Biochemist: The target is the helix-hairpin-helix domain-containing protein from Microvirga aerilata.

Target sequence: MTGTVTPQASLADAKPLAAAETSLVDLNTASFAQLNSLKGAGALGRAIIKGRPYASVDDLMRKKVLRRTAFEKIKDQVTVR

Starting antibody Fv, numbered sequentially along each chain: VH: EVQLQESGAELMKPGASVKISCKATGYTFTDYSMEWIKQRPGHSLEWIGEIDTESGKAYYNEKVKGKVTFTADASSNTAYMQLSSLTSEDSAVYYCARLHRLDFYWGQGTTLTVSS VL: DIELTQSPATLSVTPGDSVSLSCRASQSIGSYLHWYQQKSHESPRLLIKYASTLESGIPSRFSGSGSGTDFTLSINSVETEDFGVYFCQQLNSNVYTFGGGTKLDIK

Modelled complex:
Amino acid sequence: MTGTVTPQASLADAKPLAAAETSLVDLNTASFAQLNSLKGAGALGRAIIKGRPYASVDDLMRKKVLRRTAFEKIKDQVTVR
Amino acid sequence: EVQLQESGAELMKPGASVKISCKATGYTFTDYSMEWIKQRPGHSLEWIGEIDTESGKAYYNEKVKGKVTFTADASSNTAYMQLSSLTSEDSAVYYCARLHRLDFYWGQGTTLTVSS
Amino acid sequence: DIELTQSPATLSVTPGDSVSLSCRASQSIGSYLHWYQQKSHESPRLLIKYASTLESGIPSRFSGSGSGTDFTLSINSVETEDFGVYFCQQLNSNVYTFGGGTKLDIK
């Protein structure tokens, strides 16, 4: 299951979408350092790792791993594979 | 314009407790964790732990278990570190730092001297 | 905890010399290593992030290299303002650790 949420593909081919998906940080397998490198948020790695496993990106909110403000800042940078 | 202003130097006696403050300006306080780092004179830096300023959840280096307590007050944009049962081993400069994408942005440091 | 061993402990040089400072990690940390300069009574100043990325505002005479366990900070043509202590820091693990430092001193 890919957890990638990308905008509907533009008139361009699928190549840009595939590149965006591979740059996303996987919530279930990313390293502590990768999770702490997310843009716009502080050190989330400990909380995210503690909440594993995830079935979807929305699990961050459903399982109360992150508050809404942190989730909104990082949701487009992460995925569940 | 990110600034972390720590409270002033402290001279304390063994056995006392002290609370060091770190006031943040220039960014949204609850968006980033606050880190605390100890540096004894002539020694390297030692990470003490961090606090999630939004939730108040703290994470401590095992070496300081029971020595330090972190809190944060979002209404005043201020993080706090309390050290208890002070000994001479607690004499150090204590830094707060904001962590963003693994970049530490450091306060100026608070010198704590514990002497009998 | 991941131990960082810096060498040499002290390096005495003349301005204009080029130097290399070593940081070795006890296990692989990928490229999650930063280099700092610290002058007496000051907070650390970030020089290099992610092993090799020069921080904005840092002179280009500073450079970093390495990955895994062996890392190097290089200063090409040392200037008088470069004297101080240099620390490496790893951020790969959930306990951030620093090296013991290398003091760069005037010969």
């Amino acid at each position: 299951m890919t957890g990638t949420v990308t905008p509907q593909a533009s008139l361009a081919d699928a190549k840009p979408l595939a590149a965006a998906e591979t740059s996303l940080v996987d919530l279930n397998t990313a390293s502590f350092a990768q999770l702490n490198s997310l843009k716009g948020a502080g050190a989330l790695g400990r909380a995210i790792i503690k909440g594993r496993p995830y079935a979807s990106v929305d699990d961050l909110m459903r399982k109360k791993v992150l508050r809404r403000t942190a989730f909104e800042k990082i949701k487009d940078q992460v995925t569940v594979r | 314009e990110v600034q972390l202003q720590e409270s002033g130097a402290e001279l304390m006696k063994p056995g006392a407790s002290v609370k060091i403050s770190c006031k943040a300006t220039g960014y949204t306080f609850t968006d980033y964790s606050m880190e605390w780092i100890k540096q004894r004179p002539g020694h390297s830096l030692e990470w003490i732990g961090e606090i999630d300023t939004e939730s108040g959840k703290a994470y401590y280096n095992e070496k300081v278990k029971g020595k330090v307590t972190f809190t944060a007050d979002a209404s005043s944009n201020t993080a706090y570190m309390q050290l208890s049962s002070l000994t001479s081993e607690d004499s150090a400069v204590y830094y707060c730092a904001r962590l963003h994408r693994l970049d530490f942005y450091w306060g100026q440091g608070t010198t704590l001297t514990v002497s009998s | 905890d991941i131990e960082l061993t810096q060498s040499p402990a002290t390096l005495s040089v003349t301005p204009g010399d080029s130097v290399s400072l070593s940081c070795r990690a006890s296990q692989s940390i990928g490229s999650y290593l930063h280099w700092y300069q610290q002058k007496s009574h000051e907070s650390p100043r970030l020089l290099i992030k992610y092993a090799s990325t020069l921080e904005s505002g840092i002179p280009s005479r500073f450079s970093g290299s390495g990955s895994g366990t062996d890392f190097t900070l290089s200063i090409n043509s040392v200037e008088t303002e470069d004297f101080g202590v240099y620390f490496c820091q790893q951020l790969n693990s959930n306990v951030y650790t620093f090296g013991g430092g290398t003091k760069l001193d005037i010969k």

Structural biologist: All structures and binding effects here come from computational prediction, not from measurements at the bench.

Biochemist: The first step puts alanine in place of light Asn92, a CDR-L3 residue that grazes target Phe32 and Ala33. Does that sacrifice binding strength?

Structural biologist: No, predicted strength improves, making this the best design so far. Alanine grazes the same residues, so the contacts don't explain the gain.

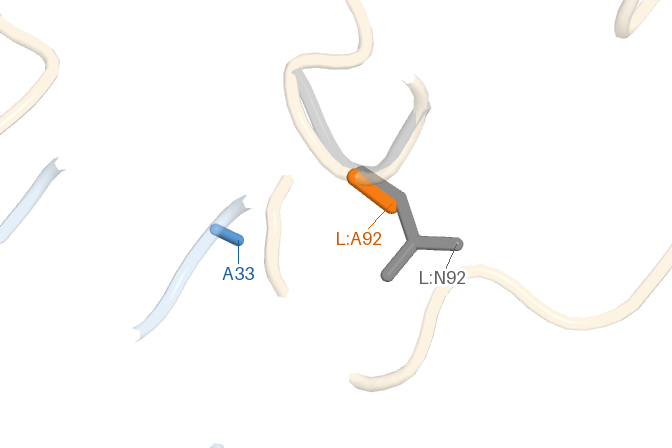
Alanine in place of light Asn92 near target Ala33, overlaid with the old side chain gray, the new one orange and the target blue. Each close-up shows one of several predicted models, with close polar atoms joined by dashes; the discussion ignores those that don't recur across predictions.

Biochemist: Next comes tyrosine in place of heavy Glu54, which hydrogen-bonds to target Arg67 and Thr69, and threonine in place of heavy Tyr59, which rests against target Arg46. Glutamate replaces heavy Leu102 and phenylalanine light Tyr50, both skimming target Ser37. Would the binder hold more firmly?

Structural biologist: No, far less firmly in the prediction, with no reliable pose. Disturbing both arginine contacts may be costly, but the substitutions can't be separated.

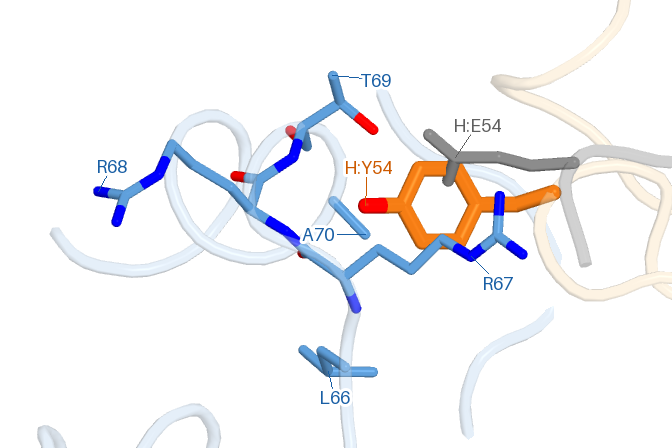
Tyrosine in place of heavy Glu54, overlaid near target Arg67 and Thr69.

Biochemist: Do arginine in place of heavy Leu102 and isoleucine in place of light Tyr50, that same pair beside target Ser37, make a weaker binder?

Structural biologist: Yes, a much weaker one is predicted. The model can't place it confidently, and the light original contacts don't explain why.

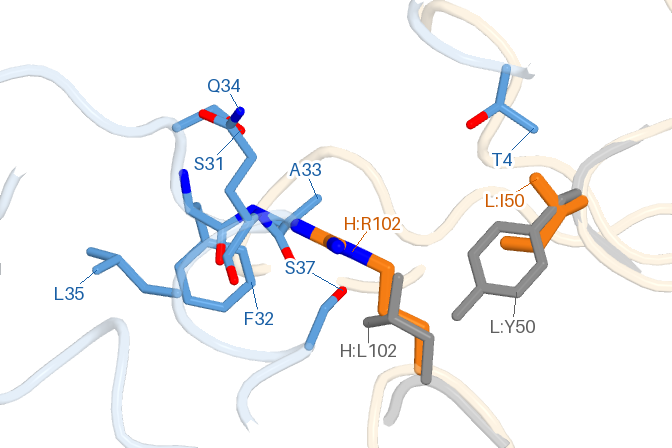
Arginine in place of heavy Leu102 and isoleucine in place of light Tyr50, overlaid near target Ala33 and Ser37.

Biochemist: Take glycine in place of heavy Tyr59, by target Arg46, and phenylalanine in place of light Tyr50, by target Ser37. Add tyrosine and leucine in place of light Leu91 and Ala92, which brush target Phe32 and Ala33. Is that a stronger partner?

Structural biologist: No, a far weaker one computationally, without a trustworthy pose. Glycine removes the ring that meets target Arg46, and the larger residues might crowd CDR-L3.

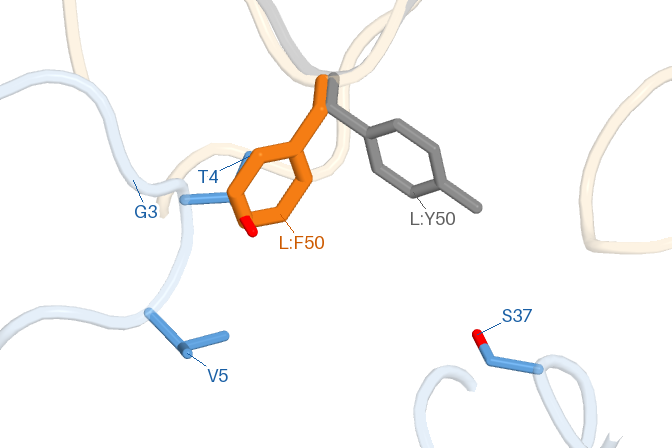
Phenylalanine in place of light Tyr50, overlaid near target Val5 and Ser37.

Biochemist: Now leucine goes in place of heavy Ser55, alanine replaces heavy Leu102, and tyrosine light Ser93; these graze target Arg67, Ser37 and Phe32, respectively. Arginine also replaces light Ser31, which has no steady contact. Should I worry about binding?

Structural biologist: Yes, it is predicted to worsen. The pose shifts, heavy Ala102 loses steady contact, and the larger side chains make glancing contacts at most, apparently offering little in return.

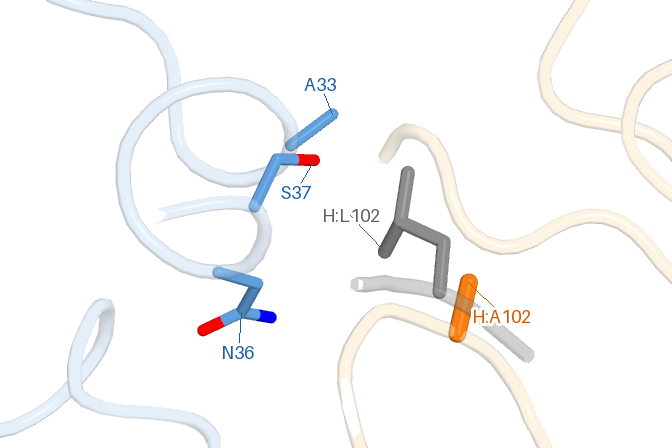
Alanine in place of heavy Leu102, with target Ala33, Asn36 and Ser37.

Biochemist: Suppose aspartate goes in place of heavy Ser55, lysine replaces heavy Leu102, and tyrosine light Ala92, all at the fringes of the interface. Aspartate also replaces heavy Phe104, which makes no lasting target contact. Is strength sacrificed?

Structural biologist: No, predicted strength is about preserved, but in a different pose, and the changes aren't kept. Light Tyr92 lies against target Arg62 with a backbone hydrogen bond, while heavy Lys102 approaches the like-charged target Lys50. Those effects may offset each other.

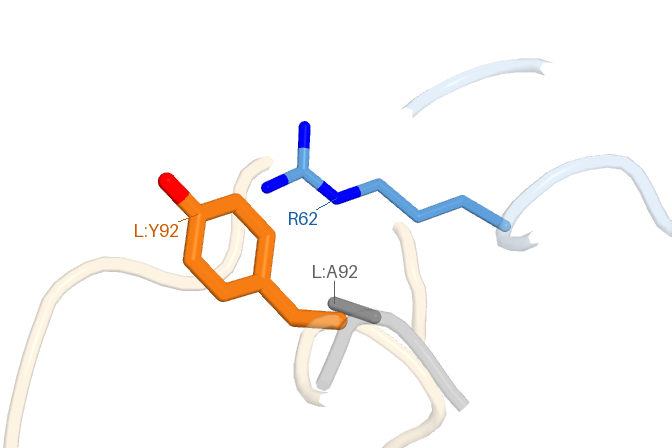
Tyrosine in place of light Ala92, overlaid beside target Arg62.

Biochemist: In CDR-H2, consider asparagine in place of heavy Glu54, which bonds to target Arg67 and Thr69, and tyrosine in place of heavy Lys57, near target Lys50. Tryptophan replaces heavy Arg101 of CDR-H3, which bonds to target Ser37's backbone and leans on target Lys39. Proline replaces light Leu91, by target Phe32 and Ala33. Would the grip be firmer?

Structural biologist: Yes, far firmer as modelled, and this becomes the best design so far. Heavy Tyr57 lies against target Lys50, and heavy Trp101 against target Ser37 and Lys39. Heavy Asn54 still touches target Arg67, and light Pro91 also brushes target Asn36. The pose shifts, letting heavy Thr30 and Asp31 hydrogen-bond to target Arg67 and Thr69, respectively. Trading positive charges for rings beside lysines plausibly eases repulsion and adds packing, though no substitution is isolated.

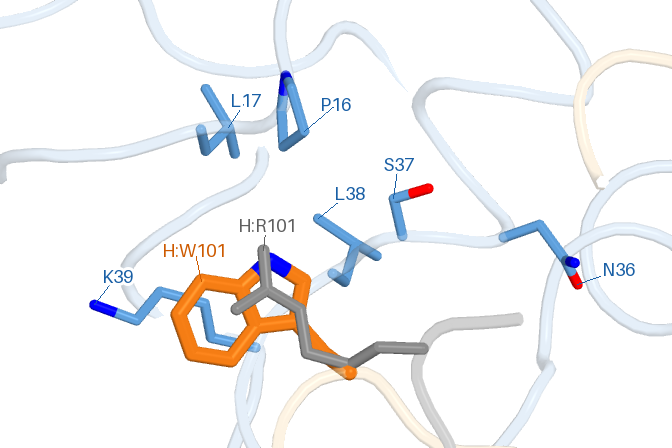
Tryptophan in place of heavy Arg101, with target Ser37, Leu38 and Lys39.

Biochemist: What about phenylalanine in place of heavy Asp52, which skims target Ala47, and tryptophan in place of light Tyr32, which sits against target Pro16 and Ala33? A weaker binder?

Structural biologist: Yes, much weaker by prediction, with no dependable pose. One or both sites may lack room for the added bulk.

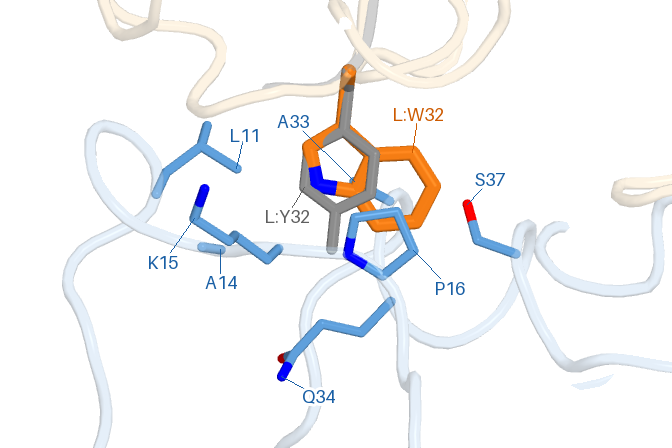
Tryptophan in place of light Tyr32, overlaid near target Pro16 and Ala33.

Biochemist: The next step has aspartate in place of heavy Asn54, against target Arg67, and serine in place of light Gly30, just reaching target Ala12. Does the target get a stronger partner?

Structural biologist: No, a far weaker predicted one. Heavy Asp54 forms a salt bridge with target Arg67, and light Ser30 bonds to target Ala12's backbone. But the pose shifts, breaking the hydrogen bonds from heavy Thr30 and Asp31. Those losses probably outweigh the new bonds.

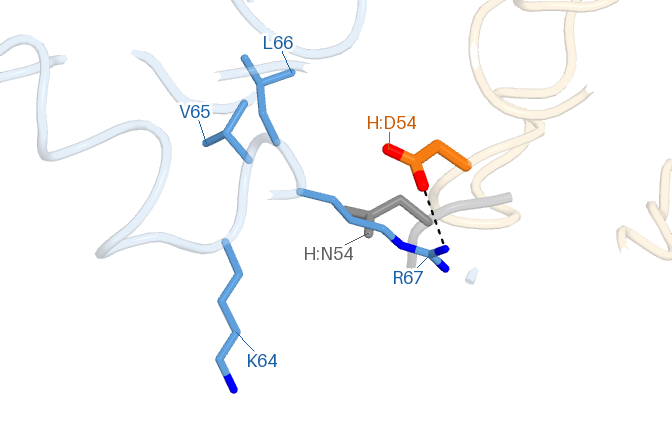
Aspartate in place of heavy Asn54, with target Val65, Leu66 and Arg67.

Biochemist: Light Ser93 lightly touches target Phe32 and Arg46. Should I fear for binding with threonine in its place?

Structural biologist: Yes, binding is expected to worsen. Threonine makes the same faint contacts, and heavy Tyr59 even gains a bond to target Arg46's backbone, so the contacts leave the decline unexplained.

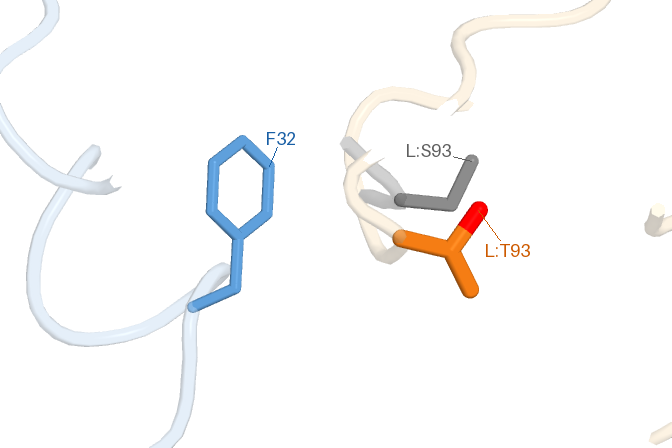
Threonine in place of light Ser93, beside target Phe32.

Biochemist: Try glutamate in place of heavy Asp31, which bonds to target Thr69, and phenylalanine in place of light Tyr32, against target Pro16 and Ala33. Isoleucines replace light Ser93 and Asn94, both by target Phe32, the latter also backbone-bonded to target Arg46. Does this sacrifice strength?

Structural biologist: Yes, a great deal in the prediction, and the pose is uncertain. A longer acid could miss target Thr69, or branched side chains could distort CDR-L3.

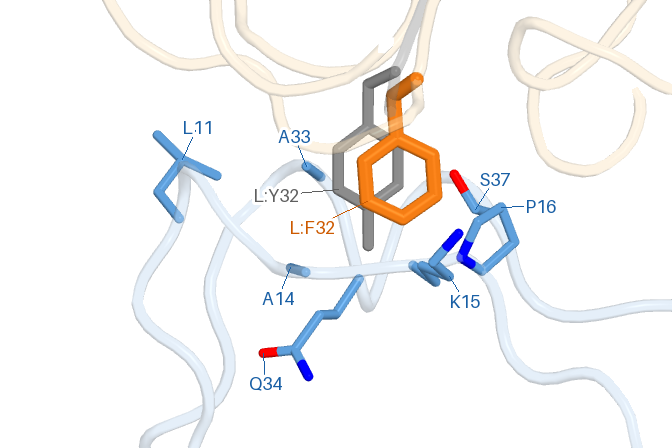
Phenylalanine in place of light Tyr32, overlaid near target Pro16 and Ala33.

Biochemist: This step also puts phenylalanine in place of light Tyr32, with serine replacing heavy Asp31 and alanine replacing light Ser28, which grazes target Ala12. Valine replaces light Tyr96, which contacts target Phe32 and Arg46 and hydrogen-bonds to target Asn36. Would it hold more firmly?

Structural biologist: No, far less firmly as computed, with no convincing pose. Valine has neither tyrosine's reach nor its hydroxyl, making it one plausible cause.

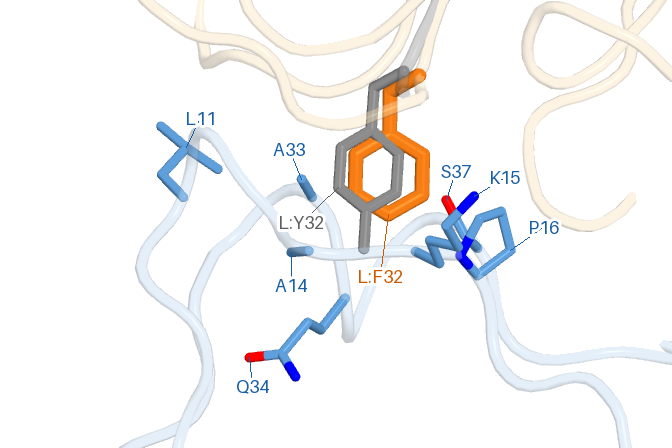
Phenylalanine in place of light Tyr32, overlaid near target Pro16, Ala33 and Ser37.

Biochemist: On the heavy chain, take asparagine in place of Asp31 and leucine in place of Tyr32, which covers target Ala41 and Gly42 and bonds to target Lys73. Glutamate replaces heavy Asp52, near target Ala47, and arginine heavy Tyr57, against target Lys50. Is the binder weaker?

Structural biologist: Yes, far weaker in the model, which finds no reliable placement. Losing an acid and two rings while restoring a positive charge beside target Lys50 probably suits this basic surface poorly.

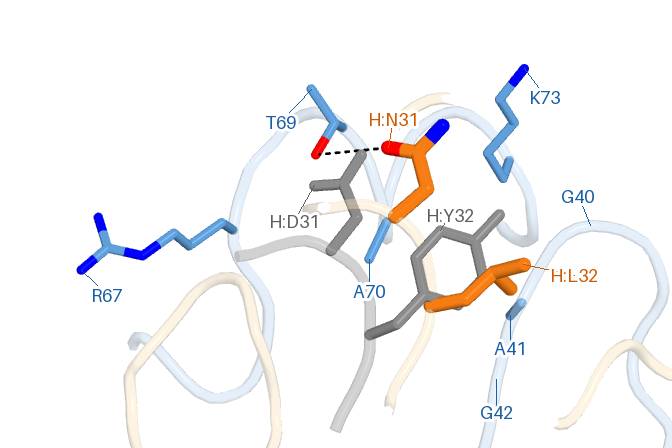
Asparagine and leucine in place of heavy Asp31 and Tyr32, near target Gly42, Thr69 and Lys73.

Biochemist: Now it's aspartate in place of heavy Leu99, which grazes target Ala43, and glutamate in place of light Asn94, which contacts target Phe32 and Arg46. A stronger partner?

Structural biologist: Yes, a stronger predicted partner, and the best design so far. Light Glu94 keeps those contacts, and heavy Asp99 skims target Gly42 and Ala43. Heavy Tyr59 and Trp101 gain bonds to the backbones of target Arg46 and Ala41, although heavy His100 stops resting on target Gly42 and light Tyr50 loses a bond to target Ser37. Neither acid forms a salt bridge, so general charge complementarity may be helping.

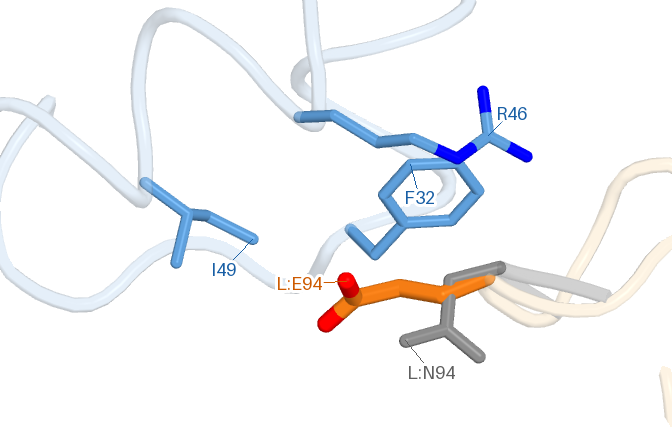
Glutamate in place of light Asn94, with target Phe32, Arg46 and Ile49.

Biochemist: Consider aspartate in place of heavy Thr30, which hydrogen-bonds to target Arg67, and isoleucine in place of heavy Glu50, which salt-bridges target Arg46. Should I worry?

Structural biologist: Yes, binding is predicted to worsen greatly. Heavy Asp30 salt-bridges target Arg67, but heavy Ile50 only lies against target Arg46. The pose shifts, and the bonds just gained by heavy Tyr59 and Trp101 disappear. Losing the salt bridge to target Arg46 is a likely cause, though it isn't isolated.

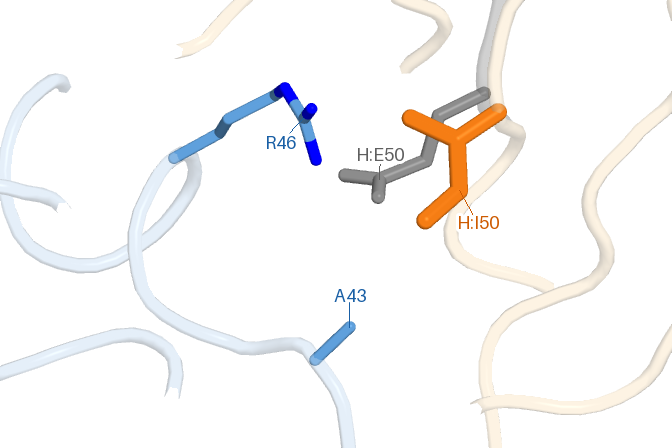
Isoleucine in place of heavy Glu50, with target Ala43 and Arg46.

Biochemist: Which design is best overall?

Structural biologist: The one carrying heavy Asn54, Tyr57, Asp99 and Trp101 with light Pro91, Ala92 and Glu94. Its interface is confidently modelled, and its predicted binding is far better than the starting design's.

Final sequence: VH: EVQLQESGAELMKPGASVKISCKATGYTFTDYSMEWIKQRPGHSLEWIGEIDTNSGYAYYNEKVKGKVTFTADASSNTAYMQLSSLTSEDSAVYYCARDHWLDFYWGQGTTLTVSS VL: DIELTQSPATLSVTPGDSVSLSCRASQSIGSYLHWYQQKSHESPRLLIKYASTLESGIPSRFSGSGSGTDFTLSINSVETEDFGVYFCQQPASEVYTFGGGTKLDIK

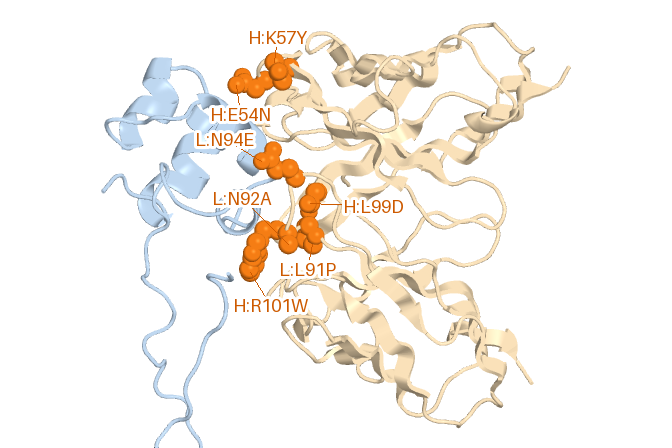
The final complex, with the target pale blue, the binder pale orange and side chains that differ from the start as orange spheres.

Biochemist: So what does this target want from a binder?

Structural biologist: The predictions favor acids and aromatic rings facing its basic surface. Target Arg46 takes a salt bridge from heavy Glu50, surrounded by heavy Trp47, heavy Tyr59 and light Tyr96, which also reaches target Phe32 and Asn36. Target Lys50 and Lys39 suit the rings of heavy Tyr57 and Trp101. Heavy Thr30, Asp31 and Tyr32 supply polar partners for target Arg67, Thr69 and Lys73, while heavy Ser33, His100 and Trp101 bond to the backbone of the target loop from Gly40 to Ala43. On the light chain, they favor Tyr32 against target Ala33, Glu94 against target Phe32, alanine at 92 and serine over threonine at 93.

They argue against positive charges beside the target's lysines, stripping the interface tyrosines, and trading established bonds for a new salt bridge to target Arg67. Most substitutions come in groups, so these preferences are better supported as a pattern than at any single position.